# A minibinder at the surface of a Lon N-terminal domain

A lone glutamate marked this site, sitting where a helix of the target gave way to a proline-rich loop. Nearby lay hydrophobic side chains and a stretch of backbone available for pairing. The target was a Lon N-terminal domain-containing protein from Gammaproteobacteria. All structures and binding outcomes here were computed by a structure prediction model; none was measured experimentally.

Target sequence: MQEFAKIAIFPIPDMVAFPGTEVPLHVFEPRYRKMVEESVARNQMIAVCNIEKQISPAKKNSSLQEVLTSNQATYQPRTIFSAGFCNPPEKTKDGRLYVTINIAQRYKLIEEIQTLPYRIAKCSELHDDSTESEALVPLQTKIVNSLTMLTSLESPPQVNGFDRISWLSVDPISFSFKIFQLLRFDSETMQTLLEMTNPKQRLNTISEILNQI

Starting minibinder, 74 residues: GEIRVYIVFYDEDGDVLVVLAIEDTDDDDEDANEPFLPLPGYETVNFNGDDDDNDEIDDKGRRRRVRYFRPKKQ

Here is the predicted structure of the unmutated complex.
Amino acid sequence: MQEFAKIAIFPIPDMVAFPGTEVPLHVFEPRYRKMVEESVARNQMIAVCNIEKQISPAKKNSSLQEVLTSNQATYQPRTIFSAGFCNPPEKTKDGRLYVTINIAQRYKLIEEIQTLPYRIAKCSELHDDSTESEALVPLQTKIVNSLTMLTSLESPPQVNGFDRISWLSVDPISFSFKIFQLLRFDSETMQTLLEMTNPKQRLNTISEILNQI
Amino acid sequence: GEIRVYIVFYDEDGDVLVVLAIEDTDDDDEDANEPFLPLPGYETVNFNGDDDDNDEIDDKGRRRRVRYFRPKKQ
Repeated sequence: MQEFAKIAIFPIPDMVAFPGTEVPLHVFEPRYRKMVEESVARNQMIAVCNIEKQISPAKKNSSLQEVLTSNQATYQPRTIFSAGFCNPPEKTKDGRLYVTINIAQRYKLIEEIQTLPYRIAKCSELHDDSTESEALVPLQTKIVNSLTMLTSLESPPQVNGFDRISWLSVDPISFSFKIFQLLRFDSETMQTLLEMTNPKQRLNTISEILNQI
Repeated sequence: GEIRVYIVFYDEDGDVLVVLAIEDTDDDDEDANEPFLPLPGYETVNFNGDDDDNDEIDDKGRRRRVRYFRPKKQ
């Protein structure tokens, strides 16, 4: 029996988030302010979704007042995304929200169940293939070594550097997601990595990208 | 140079302190030198302002470009 979750959909161009990361967002559109407030009240997850395409354009040359009083572009979301719970928002005097979404799991969109004022979809969790974590440790170590080297050579003087010990202590599958709190590639690469259900393939791909730079 | 990698450093409060951007620059530098706007709400930062030559060296003998960005103060 497949279990489903009802998840509010927040499509954001070029945004790909991973399980175990925190996503700070600035929320100004009326539909998404409503989404945040209702999701917090209902303990409902919010999905952070890269887009497939833009369905309708944003208003050109929008003032701050126009942005706060009207919705902007409409997007078709990618069907694989991540979702999590939003902390209580910090509200500005003009009604904008500063929020953090704590990403929990990946999901696949099954069926849209609400379109307005914001989308809610029935989603199923996307799981990794079964893999023994010990087999992944060499790849995790290789990635951590690459990042240690890159940051030791290129870090500015005021930075404490990369915390090698902490990252090596994370279980390898969790590491393959959590490292994207500090590591970013182009959004298509990030989307491809998010969609991978083979954790060895995901770690290999990360390692290969880091070795090319 | 096709690959762009960003590495984010955080301060003790968990706020973004600086973003290190690393790009693979191949022999064809025309696209690599095209001005590209930084991340929205970020500004370019220059450390050690007199020595740009170090950007040409990596530990594997490959050419790469390094840039730094930080959030604009609100």

Each step was compared with the baseline, the best design so far, and its substitutions were carried forward only if they improved on it.

## Around the target's Glu154 and Ile213

Tyr68Asn, in binder strand 5, made predicted affinity far lower. The tyrosine had hydrogen-bonded to the backbone of target Glu154 and rested against Glu154 and Pro156. With asparagine, the binder could not be placed reliably. The shorter side chain probably could neither reach that backbone nor cover the proline.

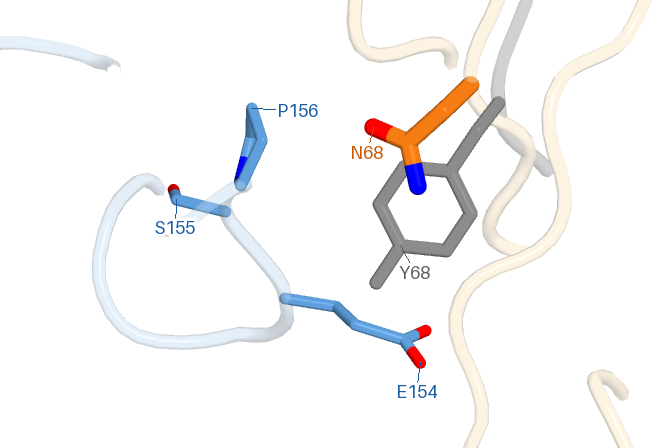
Tyr68Asn beside target Glu154, Ser155 and Pro156, with the old side chain gray, the new one orange and target residues blue. These views use one predicted model apiece and draw its polar contacts as dashes; the text follows the consensus of the predictions, so the two can differ.

Ile3Ser in strand 1, together with Arg62Leu in strand 5, was predicted to be harmless. Ile3 had leaned on target Ile213, whereas serine only grazed Gln212 and Ile213. Arg62 had hydrogen-bonded to the backbone of target Asn211 and Gln212, while leucine found no lasting partner. These contacts appeared dispensable, but the baseline stayed.

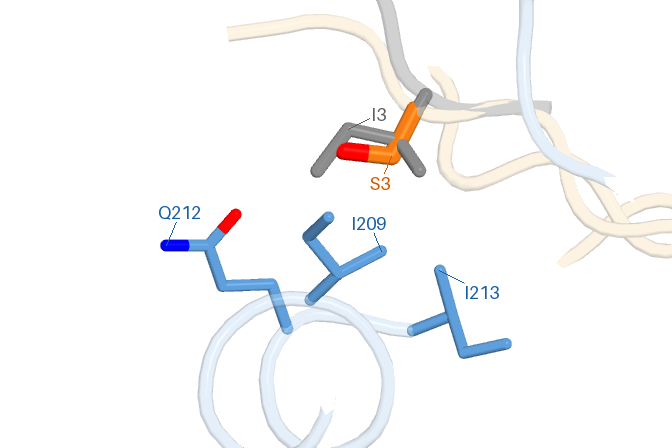
Ile3Ser near target Ile209, Gln212 and Ile213.

Predicted affinity was much lower with Ile7Glu. The strand 1 isoleucine had lain against target Thr151, and the variant had no dependable bound arrangement. A likely reason was the cost of burying a charge in largely nonpolar surroundings.

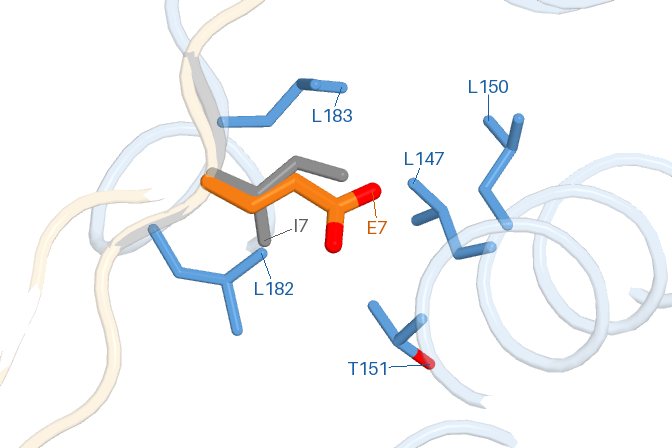
Ile7Glu laid onto the earlier design's pose, with target Leu147, Leu150, Thr151, Leu182 and Leu183.

The strand 2 substitution Ile22Ala was predicted to be harmful, though less severely. Isoleucine had bridged target Leu150 and Ile213; with alanine, the binder's placement became uncertain. A methyl group was presumably too small to fill that hydrophobic space.

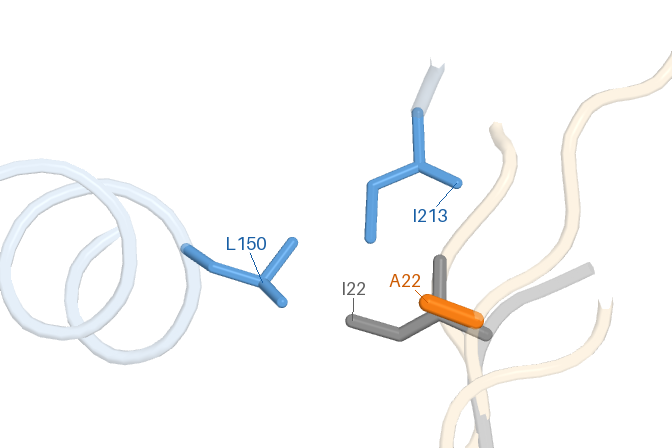
Ile22Ala with target Leu150 and Ile213.

## Strand 1 along the target's Gln181 to Arg184

Val8Phe gave higher predicted affinity and entered the baseline. Binder position 8 kept its backbone hydrogen bond and packing with target Leu182, and the ring also reached Arg184. Binder Tyr10 gained contact with Leu182 as well. A larger side chain may have fitted this edge better, although this step alone could not show which contact mattered.

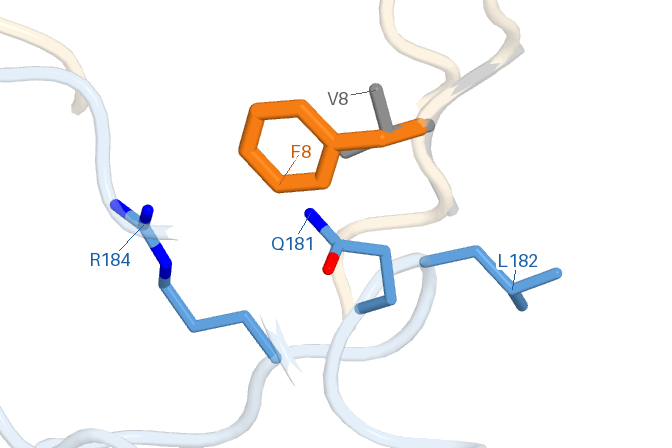
Val8Phe alongside target Gln181, Leu182 and Arg184.

Tyr10His was predicted to be very harmful. Tyrosine had hydrogen-bonded to the backbone of target Gln181 and pressed against Leu182, but histidine merely brushed Asn160. Contacts changed elsewhere too: binder Phe8, Val18 and Phe47 lost some packing, while Leu17 and Pro38 found target partners. The smaller ring probably could not reproduce tyrosine's anchoring reach.

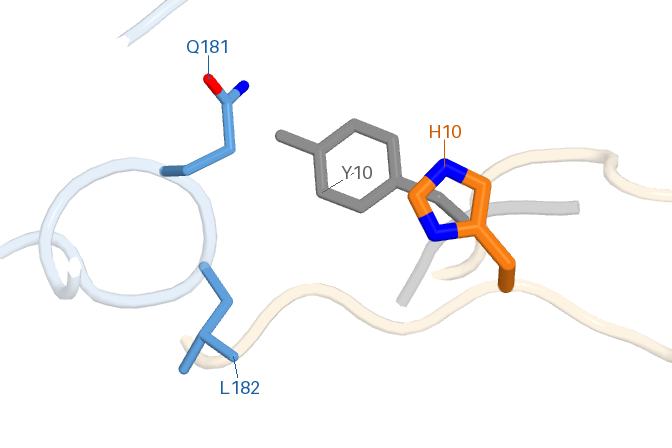
Tyr10His near target Gln181 and Leu182.

Phe8Leu left predicted affinity about the same, so phenylalanine stayed. Leucine preserved the backbone bond and packing with target Leu182. The Arg184 contact disappeared, as did binder Tyr10's contact with Leu182, suggesting that neither explained phenylalanine's advantage over valine.

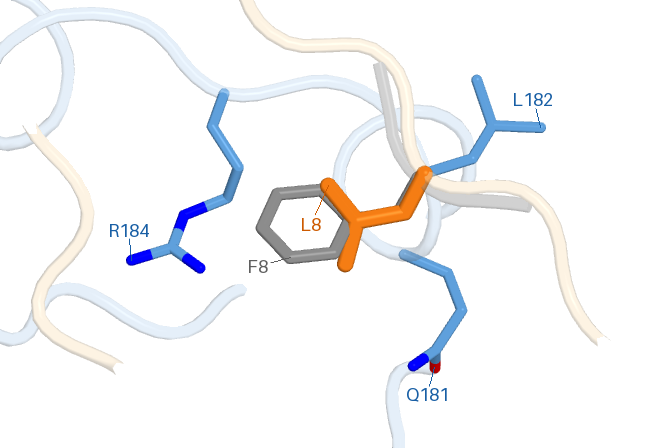
Phe8Leu with target Gln181, Leu182 and Arg184.

Phe8Gln was likewise predicted to be harmless, and was not kept. Glutamine held on to target Leu182 but not Arg184. Binder Tyr10 and Ile22 lost some packing, while binder Glu56 no longer sat near the like charge of target Glu154. Phenylalanine, leucine and glutamine are all longer than valine and unbranched at the beta carbon, so shape may have mattered more than aromaticity.

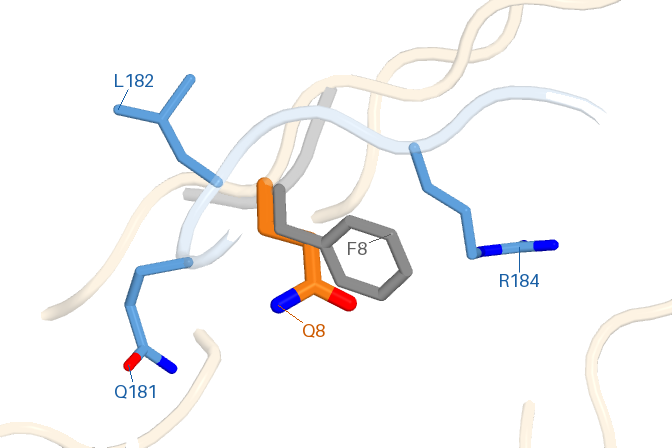
Phe8Gln beside target Gln181, Leu182 and Arg184.

## The target's helix and loop from Leu147 to Phe162

Combining Ile7Tyr with Leu20Ile lowered predicted affinity. Tyr7 touched target Leu147, Phe162 and Leu182 in addition to Thr151, and position 20, in strand 2, remained against Glu154. Binder Leu17 gained contact with target Val159, while binder Arg62 lost its bond to Gln212. Broader contact thus did not mean a better design. The ring may have crowded its surroundings, but neither substitution was tested alone.

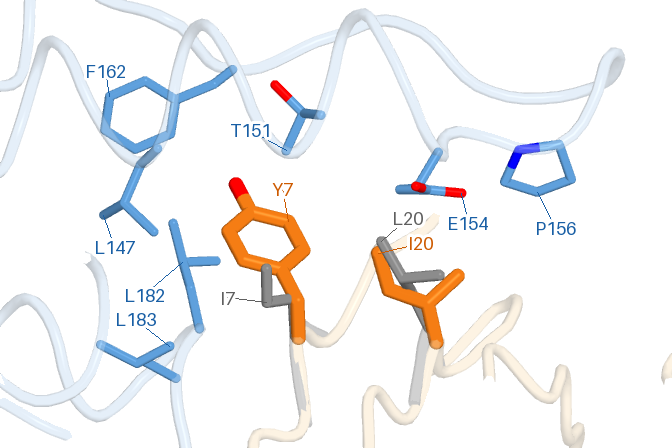
Ile7Tyr and Leu20Ile among target Leu147, Thr151, Glu154, Phe162 and Leu182.

With Phe47Tyr, in a binder loop, predicted affinity was essentially unchanged. Either ring lay on target Pro156, Pro157 and Gln158, and the hydroxyl added a hydrogen bond to Gln158. That bond perhaps only replaced one with water.

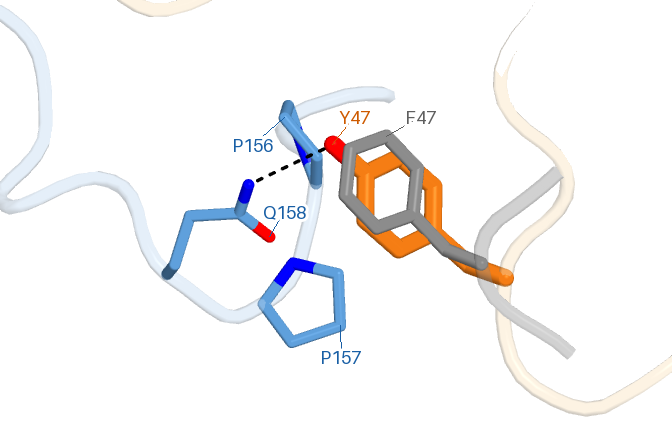
Phe47Tyr by target Pro156, Pro157 and Gln158.

The paired strand 1 substitutions Tyr6Phe and Phe9Tyr were predicted to be neutral. Position 6 retained its packing and backbone hydrogen bond with target Arg184, neither of which required a hydroxyl. Position 9 stayed on target Val159 but exchanged Thr151 for Ser155 and Pro156, hydrogen-bonding to the serine. Binder Ile7 also picked up target Leu150. Keeping both rings plausibly preserved the fit.

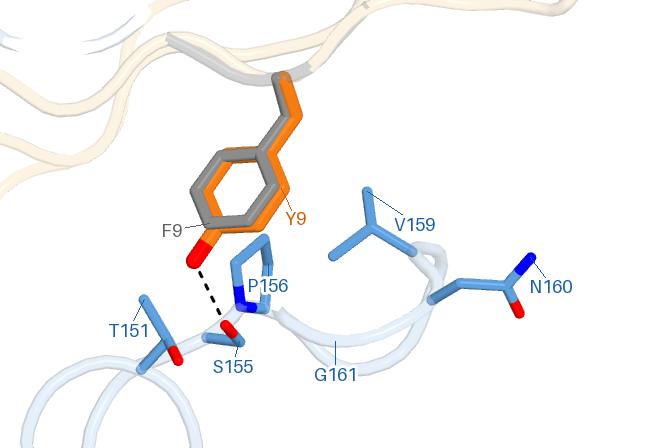
Phe9Tyr with target Thr151, Ser155, Pro156 and Val159.

Phe9Ser sent predicted affinity far lower. Packing against target Thr151 and Val159 gave way to a hydrogen bond with the Asn160 backbone, and the binder shifted. Its Leu20, Arg62 and Arg64 made new contacts, but Tyr10 lost its hold on target Gln181 and Leu182. The ring's bulk seemed necessary to keep strand 1 seated.

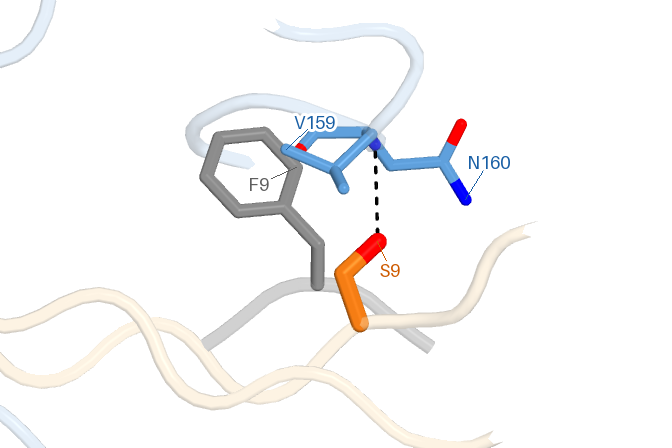
Phe9Ser near target Val159 and Asn160, with the old binder laid onto the new pose.

## Binder loops and the target's C-terminal end

Leu39Gln and Asp59Ala, both in loops, were together predicted to be helpful and joined the baseline. Leu39 had only skimmed target Arg184; Asp59 and both new residues made no persistent target contact. Binder Arg62 also lost its bond to the backbone of target Gln212. The contacts did not explain the gain, and neither substitution could be credited separately.

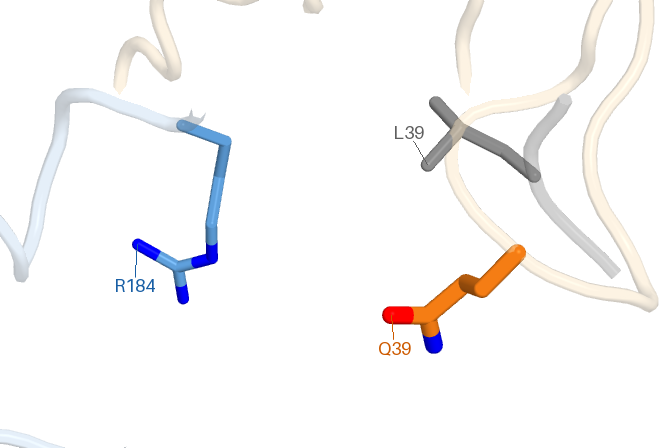
Leu39Gln and target Arg184.

Predicted affinity was higher with Asp24Val, which was carried forward. The strand 2 aspartate had scarcely met target Gln212 and Ile213, whereas valine settled against Ile213, although binder Ile22 lost contact with Leu150. Valine favors strands, and probably suited this hydrophobic neighbor better than a carboxylate did.

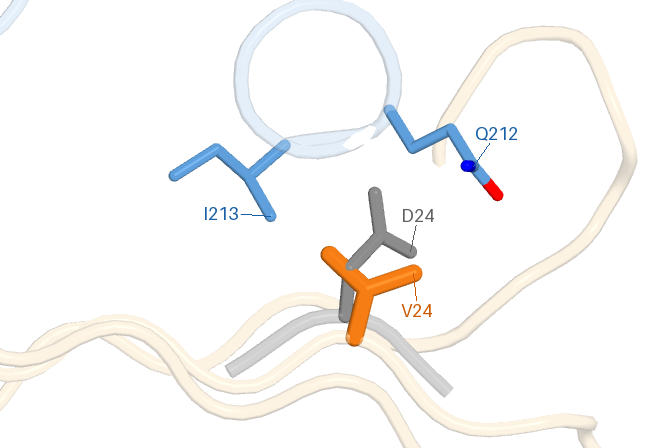
Asp24Val beside target Gln212 and Ile213.

Ile3Gln with Phe47Trp made no appreciable difference to predicted affinity, and the baseline stood. Position 3 moved from target Gln212 and Ile213 to Ile209. Tryptophan covered target Pro156 and Pro157, as phenylalanine had, and added Gln158. Both positions appeared tolerant, though opposing effects could have cancelled.

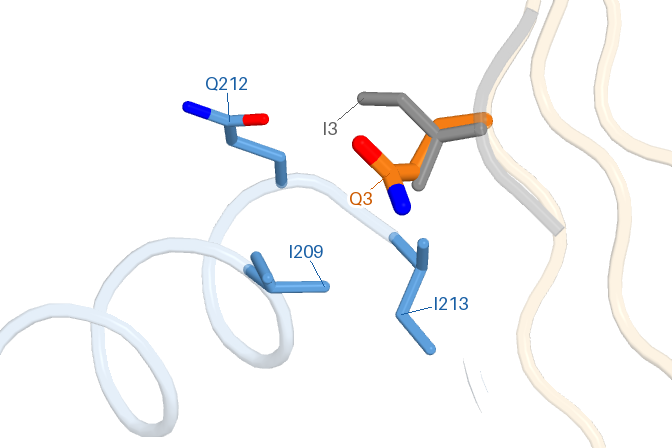
Ile3Gln near target Ile209, Gln212 and Ile213.

## The interface as a whole

The best design carried Val8Phe, Asp24Val, Leu39Gln and Asp59Ala. Its predicted affinity was far higher than the starting design's, and its interface was modelled with confidence.

Final sequence: GEIRVYIFFYDEDGDVLVVLAIEVTDDDDEDANEPFLPQPGYETVNFNGDDDDNDEIDAKGRRRRVRYFRPKKQ

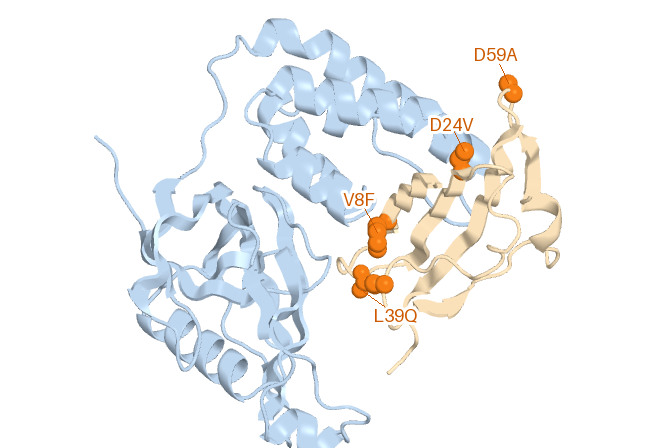
The final complex, with the target pale blue, the binder pale orange and side chains that differ from the start as orange spheres.

The predictions favored a binder strand paired through positions 6 and 8 with the backbone of target Arg184 and Leu182. Along it, they favored isoleucine at 7 against target Thr151, an aromatic ring at 9 against Val159, and tyrosine at 10 reaching Gln181. Position 8 accepted phenylalanine, leucine or glutamine.

Around that strand, the preferred designs kept Tyr68 at the backbone of target Glu154 and placed branched hydrophobic residues at 22 and 24 against Ile213. Every aromatic ring tried at 47 was tolerated over the target's prolines. The predictions argued against acidic residues at 7 or 24, against shrinking 9, 10, 22 or 68, and against assuming that an extra contact or hydrogen bond would improve a design.